The target was a DUF4404 domain-containing protein from Thalassospira.

Target sequence: MTQTLGQLIADAQQAYADAAATYQNATIDQKLKSKPELDKAASLLTSLQAKQLDNAKQVDDADVAEMAKLRQQVNDAAALQQGLAKLVSILVKFV

Starting nanobody, numbered sequentially along the chain: QVQLVETGGGLVQPGGSLRLSCTASGYTSDDYFDNWVRQAPGKGLEWLSGISDDGAYTYYVDSVKGRFTISRDNAKNTLYLQMNSLQPDDTAVYFCARLEFDYSSRKLANYWGQGTQVTVSS

Computed backbone of the complex, before any changes:
């Protein structure tokens, strides 16, 4: 089981929230490297919230696994860009 | 809570230009990302453009690159969309939307304006 698209998007929203918190306390260099992907994730989340998606649709197990991994990365300022890039790669599939 | 109000819509001929404004009021968190989204007659919502809260980063869907320019004036708390070379298929209700993150609560909030009609017709 058994994660739906609705749950994956909710996890993505939480991952973005965690990423934004990590970004606030990151070094200047880490902020510069991460800002483009942080904003891209925000734009994708806005687009997804505006769409009528089939939230009951089951999602690919690979995307669920990547979401769990990136959520750890976005809590670490040194890995923040990499975690955000993974988040963007997942979200673009549903825009 | 944030309220967004769009203005500047109207009727324009093909090839024409129009500048939309979105004025934000109310309490705002330190971080947010602003967006323009449109809905053409009988279609779903289409994301068009986004801008960071400091204005340093801008993003566009491919179909409007080169024709539309997003900008902001933070002294006026206002978001802009300059639309050039308008075509009939740009006819839509245009919305501004803000994704806001509050660091203390770690919560996201989405705010949407009521929309402004843009009609491109000869």
């Amino acid at each position: 089981m058994t994660q739906t698209l609705g749950q994956l998007i909710a996890d993505a929203q939480q991952a973005y929230a965690d990423a934004a918190a990590t970004y606030q306390n990151a070094t200047i260099d880490q902020k510069l490297k991460s800002k483009p992907e942080l904003d891209k994730a925000a734009s994708l989340l806005t687009s997804l919230q505006a769409k009528q998606l089939d939230n009951a649709k089951q999602v690919d197990d690979a995307d669920v696994a990547e979401m769990a991994k990136l959520r750890q990365q976005v809590n670490d300022a040194a890995a923040l860009q990499q975690g955000l890039a993974k988040l963007v790669s997942i979200l673009v599939k549903f825009v | 809570q944030v309220q967004l109000v769009e203005t500047g819509g109207g009727l324009v001929q093909p090839g024409g230009s129009l500048r939309l404004s979105c004025t934000a009021s109310g309490y705002t968190s330190d971080d947010y990302f602003d967006n323009w989204v449109r809905q053409a007659p009988g279609k779903g919502l289409e994301w068009l453009s986004g801008i960071s809260d400091d204005g340093a980063y801008t993003y566009y869907v491919d179909s409007v690159k080169g024709r539309f320019t997003i900008s902001r004036d933070n002294a006026k708390n206002t978001l802009y969309l300059q639309m050039n070379s308008l075509q009939p298929d740009d006819t839509a209700v245009y919305f501004c939307a803000r994704l806001e993150f509050d660091y203390s609560s770690r919560k996201l909030a989405n705010y949407w304006g009521q929309g402004t009609q843009v009609t491109v017709s000869s």

All structures described here, and every gain, loss or lack of change, were computed rather than measured.

The first step was F33M in CDR1, where the phenylalanine lay against target D39, A42 and S43. Predicted affinity was far lower, and the starting design remained the running best. The mutant could not be placed reliably on the target, which suggested that a flexible methionine could not stand in for a flat ring on this stretch of helix.

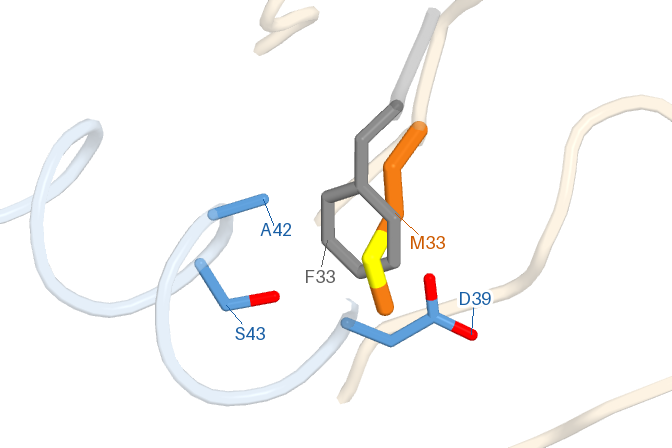
F33M beside target D39, A42 and S43, with the old side chain in gray, the new one in orange and target residues in blue. The close-ups each come from a single predicted structure, whose polar contacts are dashed; the discussion ignores those that don't recur across predictions.

L108W enlarged a CDR3 leucine that rested on target Q13 and Y16. This variant was predicted to bind much more weakly and was dropped. No dependable binding mode emerged, so the cause was uncertain, but the indole may have been too large for the space the leucine filled.

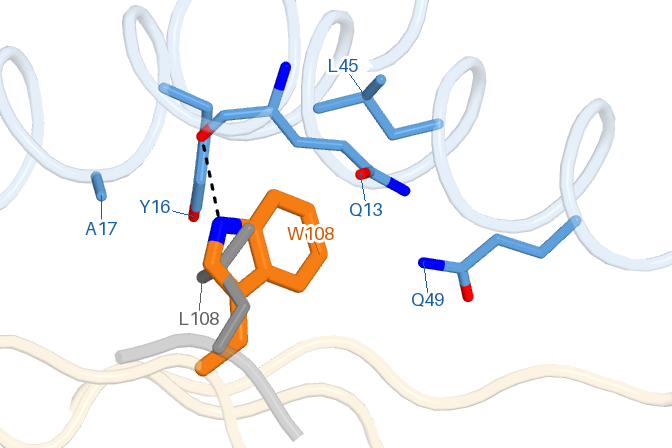
L108W with target Q13, Y16, A17, L45 and Q49.

Also in CDR3, N110Y replaced an asparagine that was hydrogen-bonded to target Q49. The modelled interface improved greatly, and this design became the running best. The tyrosine lay across target L45, T46 and Q49 and formed a hydrogen bond to Q13, while framework W112 gained contact with target T46. A ring that covered helical surface and still offered a polar tip apparently outweighed the losses elsewhere: the hydrogen bond from binder N35 to target T46, and the contacts of binder W47 and Y57 with target S47 and P36, respectively.

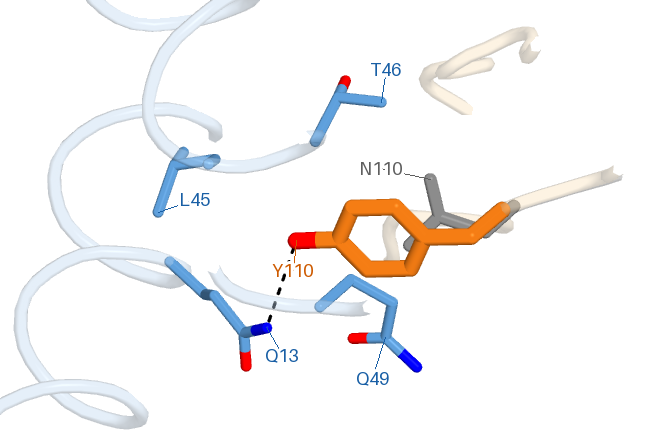
N110Y with target Q13, L45, T46 and Q49.

With Y110 carried forward, Y59I altered a CDR2 tyrosine that both touched and hydrogen-bonded to target D39. Predicted affinity fell far below that of the running best. The isoleucine met target K40 instead, and binder Y57 shifted from target K35 to D39. Some starting contacts returned, but Y110 lost target L45. A branched hydrocarbon unable to donate a hydrogen bond probably suited this charged patch poorly.

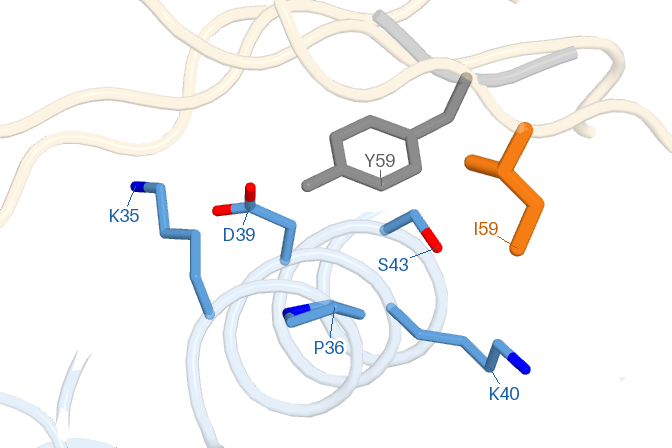
Y59I with target K35, P36, D39, K40 and S43.

F33E put a carboxylate in place of the CDR1 ring that covered target D39, A42 and S43. The modelled interface deteriorated severely. No convincing complex was obtained, plausibly because the mutation both removed aromatic packing and brought a negative charge close to target D39.

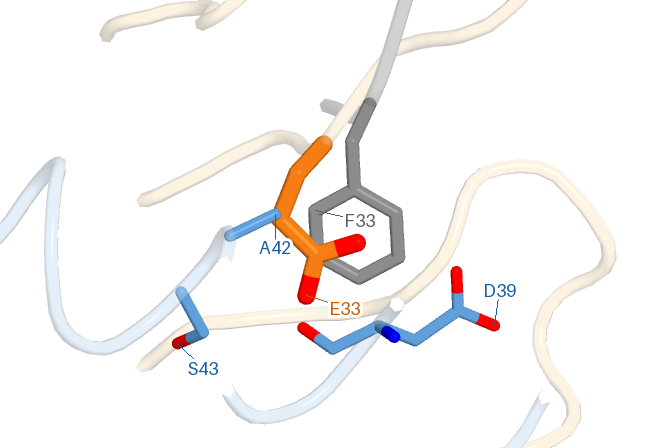
F33E with target D39, A42 and S43.

F33Y added a hydroxyl to the same ring over target D39, A42 and S43. The nanobody was predicted to bind far more weakly. The tyrosine kept those contacts and added a hydrogen bond to S43, and the only loss was the contact of binder Y110 with target L45. These changes did not explain so large a drop, although the cost of burying a hydroxyl may have contributed.

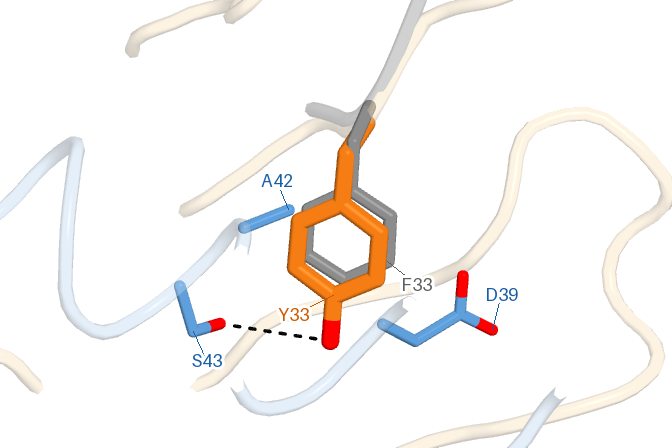
F33Y with target D39, A42 and S43.

Y103R/R106P changed two CDR3 residues: Y103 touched target A21 and Q24 and hydrogen-bonded to the latter, and R106 formed a salt bridge with target D18. Predicted affinity was lower, and neither mutation was kept. R103 retained the interactions with Q24 but lost A21, and P106 only grazed target A17. The lost ring, the lost salt bridge or proline's restriction of the loop could each have been responsible.

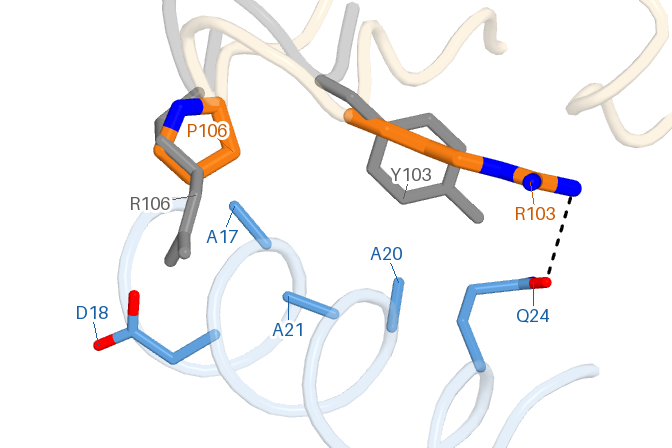
Y103R/R106P with target A17, D18, A20, A21 and Q24.

The next step, Y110L, replaced the tyrosine that spanned target L45, T46 and Q49 and hydrogen-bonded to Q13. A large deterioration of the modelled interface followed. Leucine reached only Q49, binder W112 left target T46, and binder Y59 lost its hydrogen bond to target D39. Hydrophobicity alone thus seemed insufficient at position 110, where the tyrosine's reach and polar end probably both mattered.

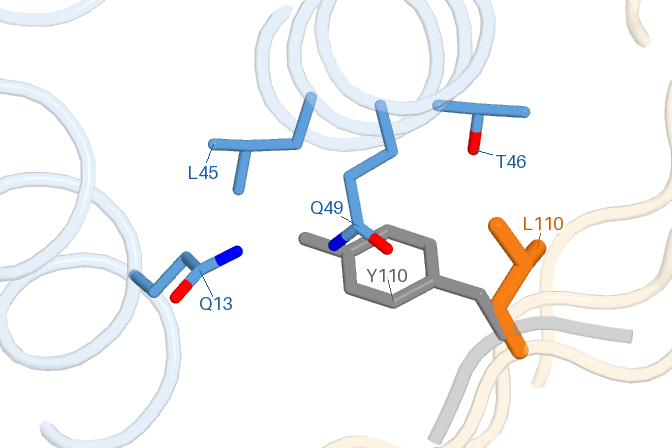
Y110L with target Q13, L45, T46 and Q49.

L99W was made near the start of CDR3, where leucine sat against target Y16 and A42. Predicted affinity was much lower. The variant had no well-defined position on the target. Because the leucine fitted between two helical segments, a tryptophan there may have held the surrounding surfaces apart.

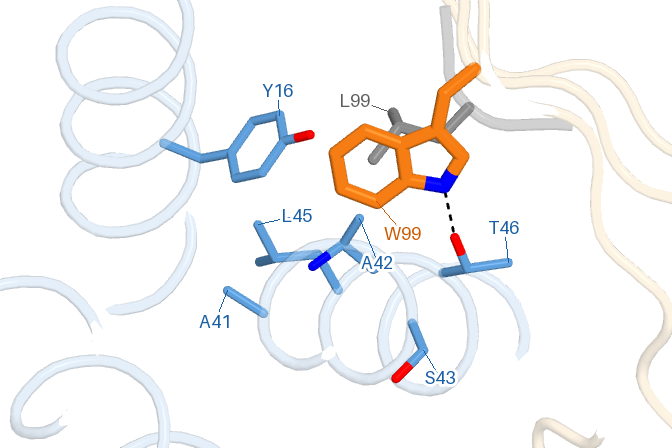
L99W with target Y16, A41, A42, S43, L45 and T46.

Y59K/R106K placed lysines at the CDR2 site hydrogen-bonded to target D39 and the CDR3 site paired with target D18. The double mutant was predicted to bind more weakly. Neither lysine formed a salt bridge: K59 merely brushed target S43, and K106 target A17. Framework contacts rearranged, and binder Y57 lost target K35. Opposite charge was apparently not enough without suitable geometry, though the effects of the two mutations could not be separated.

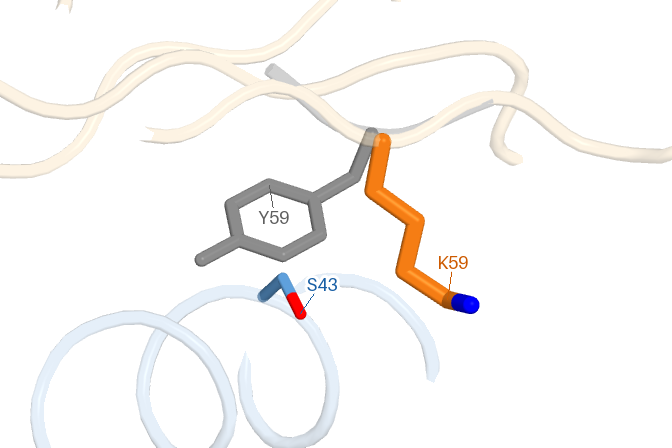
Y59K near target S43, with the previous binder superimposed on the new pose.

F33Y/L108T combined a mutation at the ring on target D39, A42 and S43 with one at the CDR3 leucine, which now contacted target Q13, Y16 and A17. The modelled interface deteriorated sharply. Y33 again hydrogen-bonded to S43, the shorter T108 scarcely reached the leucine's partners, and binder Y110 lost its bond to Q13. Threonine probably underfilled the site, but F33Y alone had been very costly, so the share due to L108T was unknown.

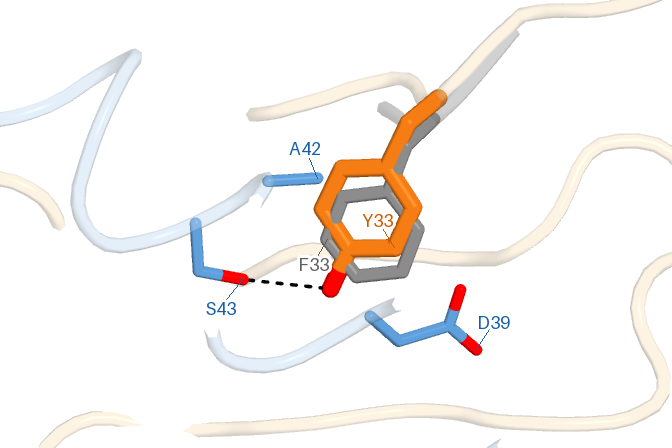
The F33Y mutation of F33Y/L108T, with target D39, A42 and S43.

In CDR2, Y57F/Y59D replaced the tyrosine lying on target K35 and the one hydrogen-bonded to target D39. Predicted affinity was essentially unchanged, and the running best was retained. F57 settled against target D39 and K40, while D59 formed a salt bridge with K40 and a hydrogen bond to S43. These interactions may have offset the loss of the old ones and of Y110's packing against target L45 and T46.

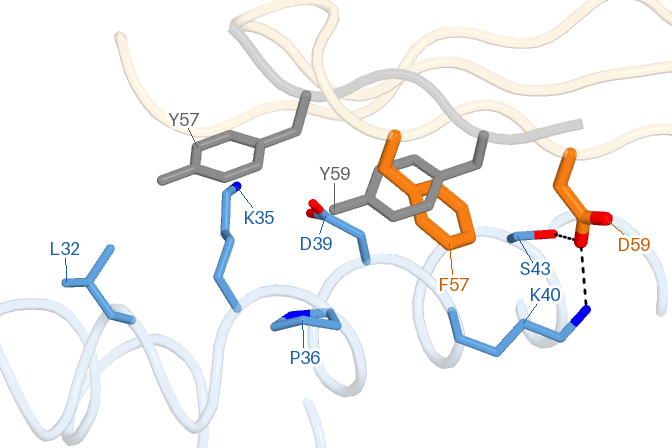
Y57F/Y59D with target L32, K35, P36, D39, K40 and S43.

Y57E/F101M exchanged the CDR2 tyrosine on target K35 and the CDR3 phenylalanine covering target A17, A20 and A21. Binding was predicted to be far weaker. E57 made only glancing contact with target K35 and D39, without a salt bridge, and M101 kept only A17. The small alanine side chains likely offered a flat surface better matched by a ring, although a glutamate near D39 could also have contributed.

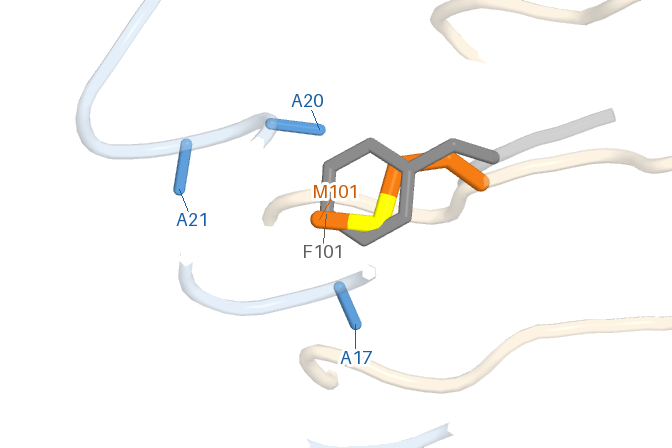
F101M with target A17, A20 and A21.

A109P/Y110N put proline at a CDR3 position with no stable target contact and reverted the tyrosine that engaged target Q13, L45, T46 and Q49. Relative to the running best, predicted affinity was far lower. The complex could not be modelled with confidence. The reversion presumably gave up the earlier gain, and the proline may also have distorted the loop next to binder L108.

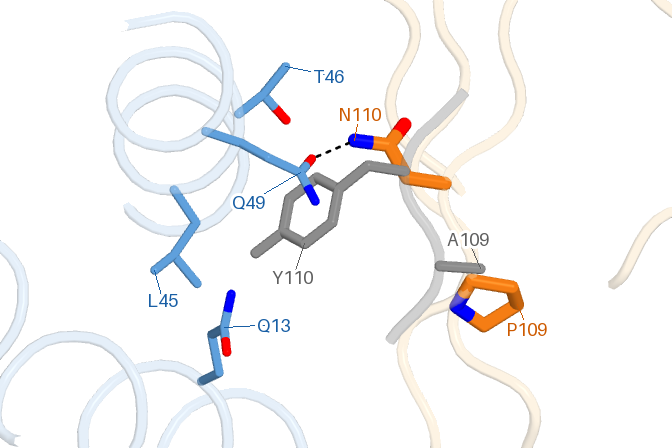
A109P/Y110N with target Q13, L45, T46 and Q49.

R106I/Y110H changed the arginine paired with target D18 and, again, the tyrosine on target Q13, L45, T46 and Q49. The modelled interface deteriorated. I106 rested on target A17, and H110 preserved the Q13 hydrogen bond and the contacts with L45 and Q49, but not T46. Histidine appeared to be a partial mimic of tyrosine, though the decline could not be assigned to either mutation alone.

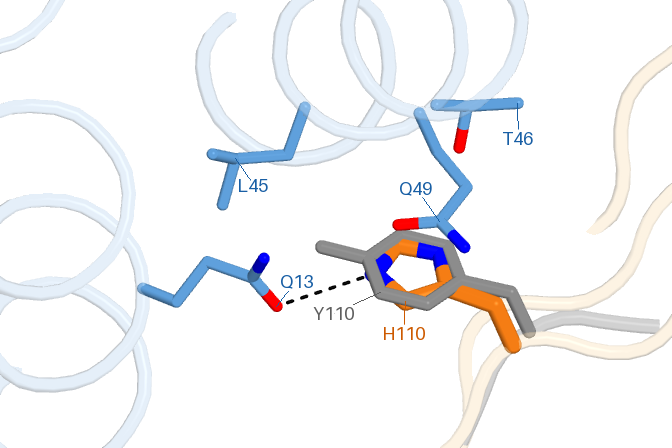
Y110H with target Q13, L45, T46 and Q49.

R106M, on its own, removed the CDR3 charge that paired with target D18. The variant was predicted to bind about as tightly as the running best and was not adopted. Methionine lay along target A17 and A21, binder Y59 gained contact with target P36, and binder W112 hydrogen-bonded to target Q49. The salt bridge therefore seemed replaceable, at least when nonpolar packing took its place.

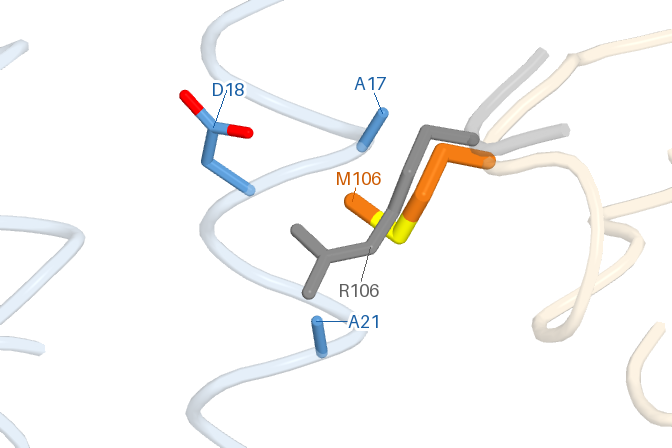
R106M with target A17, D18 and A21.

D31I/Y57N altered a CDR1 aspartate that had no persistent target contact and the CDR2 tyrosine on target K35. Predicted affinity was higher, and both mutations joined N110Y in the running best. I31 reached target A20 and Q24, and N57 hydrogen-bonded to target D39, which lost its bond to binder Y59. Binder S52 and W47 gained contacts with target D39 and S47, respectively, and binder N35 regained its bond to target T46, while Y110 slipped off target L45 and T46. The benefit could have come from wider nonpolar coverage of the alanine-rich helix, from the rearrangement around D39, or from both.

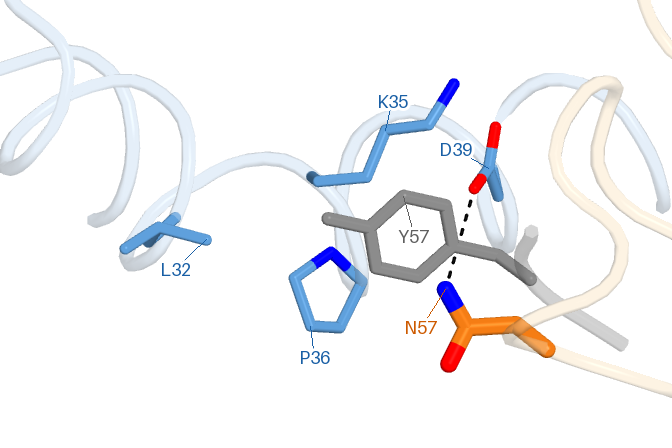
Y57N with target L32, K35, P36 and D39.

In this new background, Y59N shortened a tyrosine that now lay over target D39, K40 and S43 and hydrogen-bonded to the backbone of P36 and K40. Predicted affinity stayed about level, and the tyrosine was kept. N59 made only faint contact with K40 and S43, so the contacts did not account for the tolerance. Position 59 may have mattered less once binder N57 engaged D39.

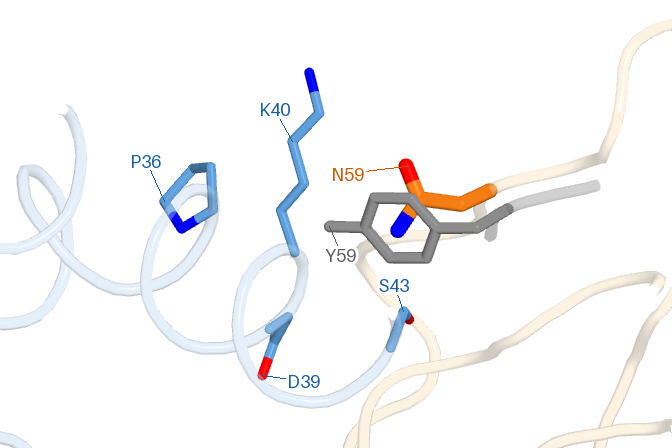
Y59N with target P36, D39, K40 and S43.

The best design overall was D31I/Y57N/N110Y, which was predicted to bind far more tightly than the starting nanobody.

Final sequence: QVQLVETGGGLVQPGGSLRLSCTASGYTSDIYFDNWVRQAPGKGLEWLSGISDDGANTYYVDSVKGRFTISRDNAKNTLYLQMNSLQPDDTAVYFCARLEFDYSSRKLAYYWGQGTQVTVSS

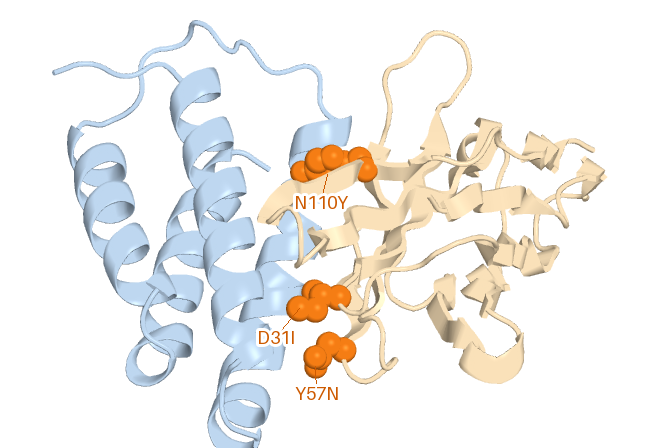
The final complex, with the target in pale blue, the binder in pale orange and the side chains that differ from the start as orange spheres.

Taken together, the predictions favored a binder that covered the target's helices with rings and closely fitted nonpolar side chains. The clearest preference was for tyrosine at binder position 110, reaching target Q13 and Q49, where asparagine and leucine fared far worse. Position 33 favored phenylalanine on target D39, A42 and S43 over methionine, glutamate and even tyrosine. Binder L99 and L108, both against target Y16, were best left as leucines rather than enlarged to tryptophan. F101 and I31 appeared to suit the alanine-rich surface around target A20, although that evidence came only from paired mutations.

Near target D39 and K40, the predictions favored hydrogen-bonding side chains in CDR2, with N57 alongside tyrosine or asparagine at 59, and they tolerated D59 paired with F57. Binder position 106 accepted methionine as readily as arginine. They disfavored isoleucine at 59, and also the paired changes that brought prolines into CDR3, lysines to 59 and 106, or glutamate to 57 while removing the ring at 101.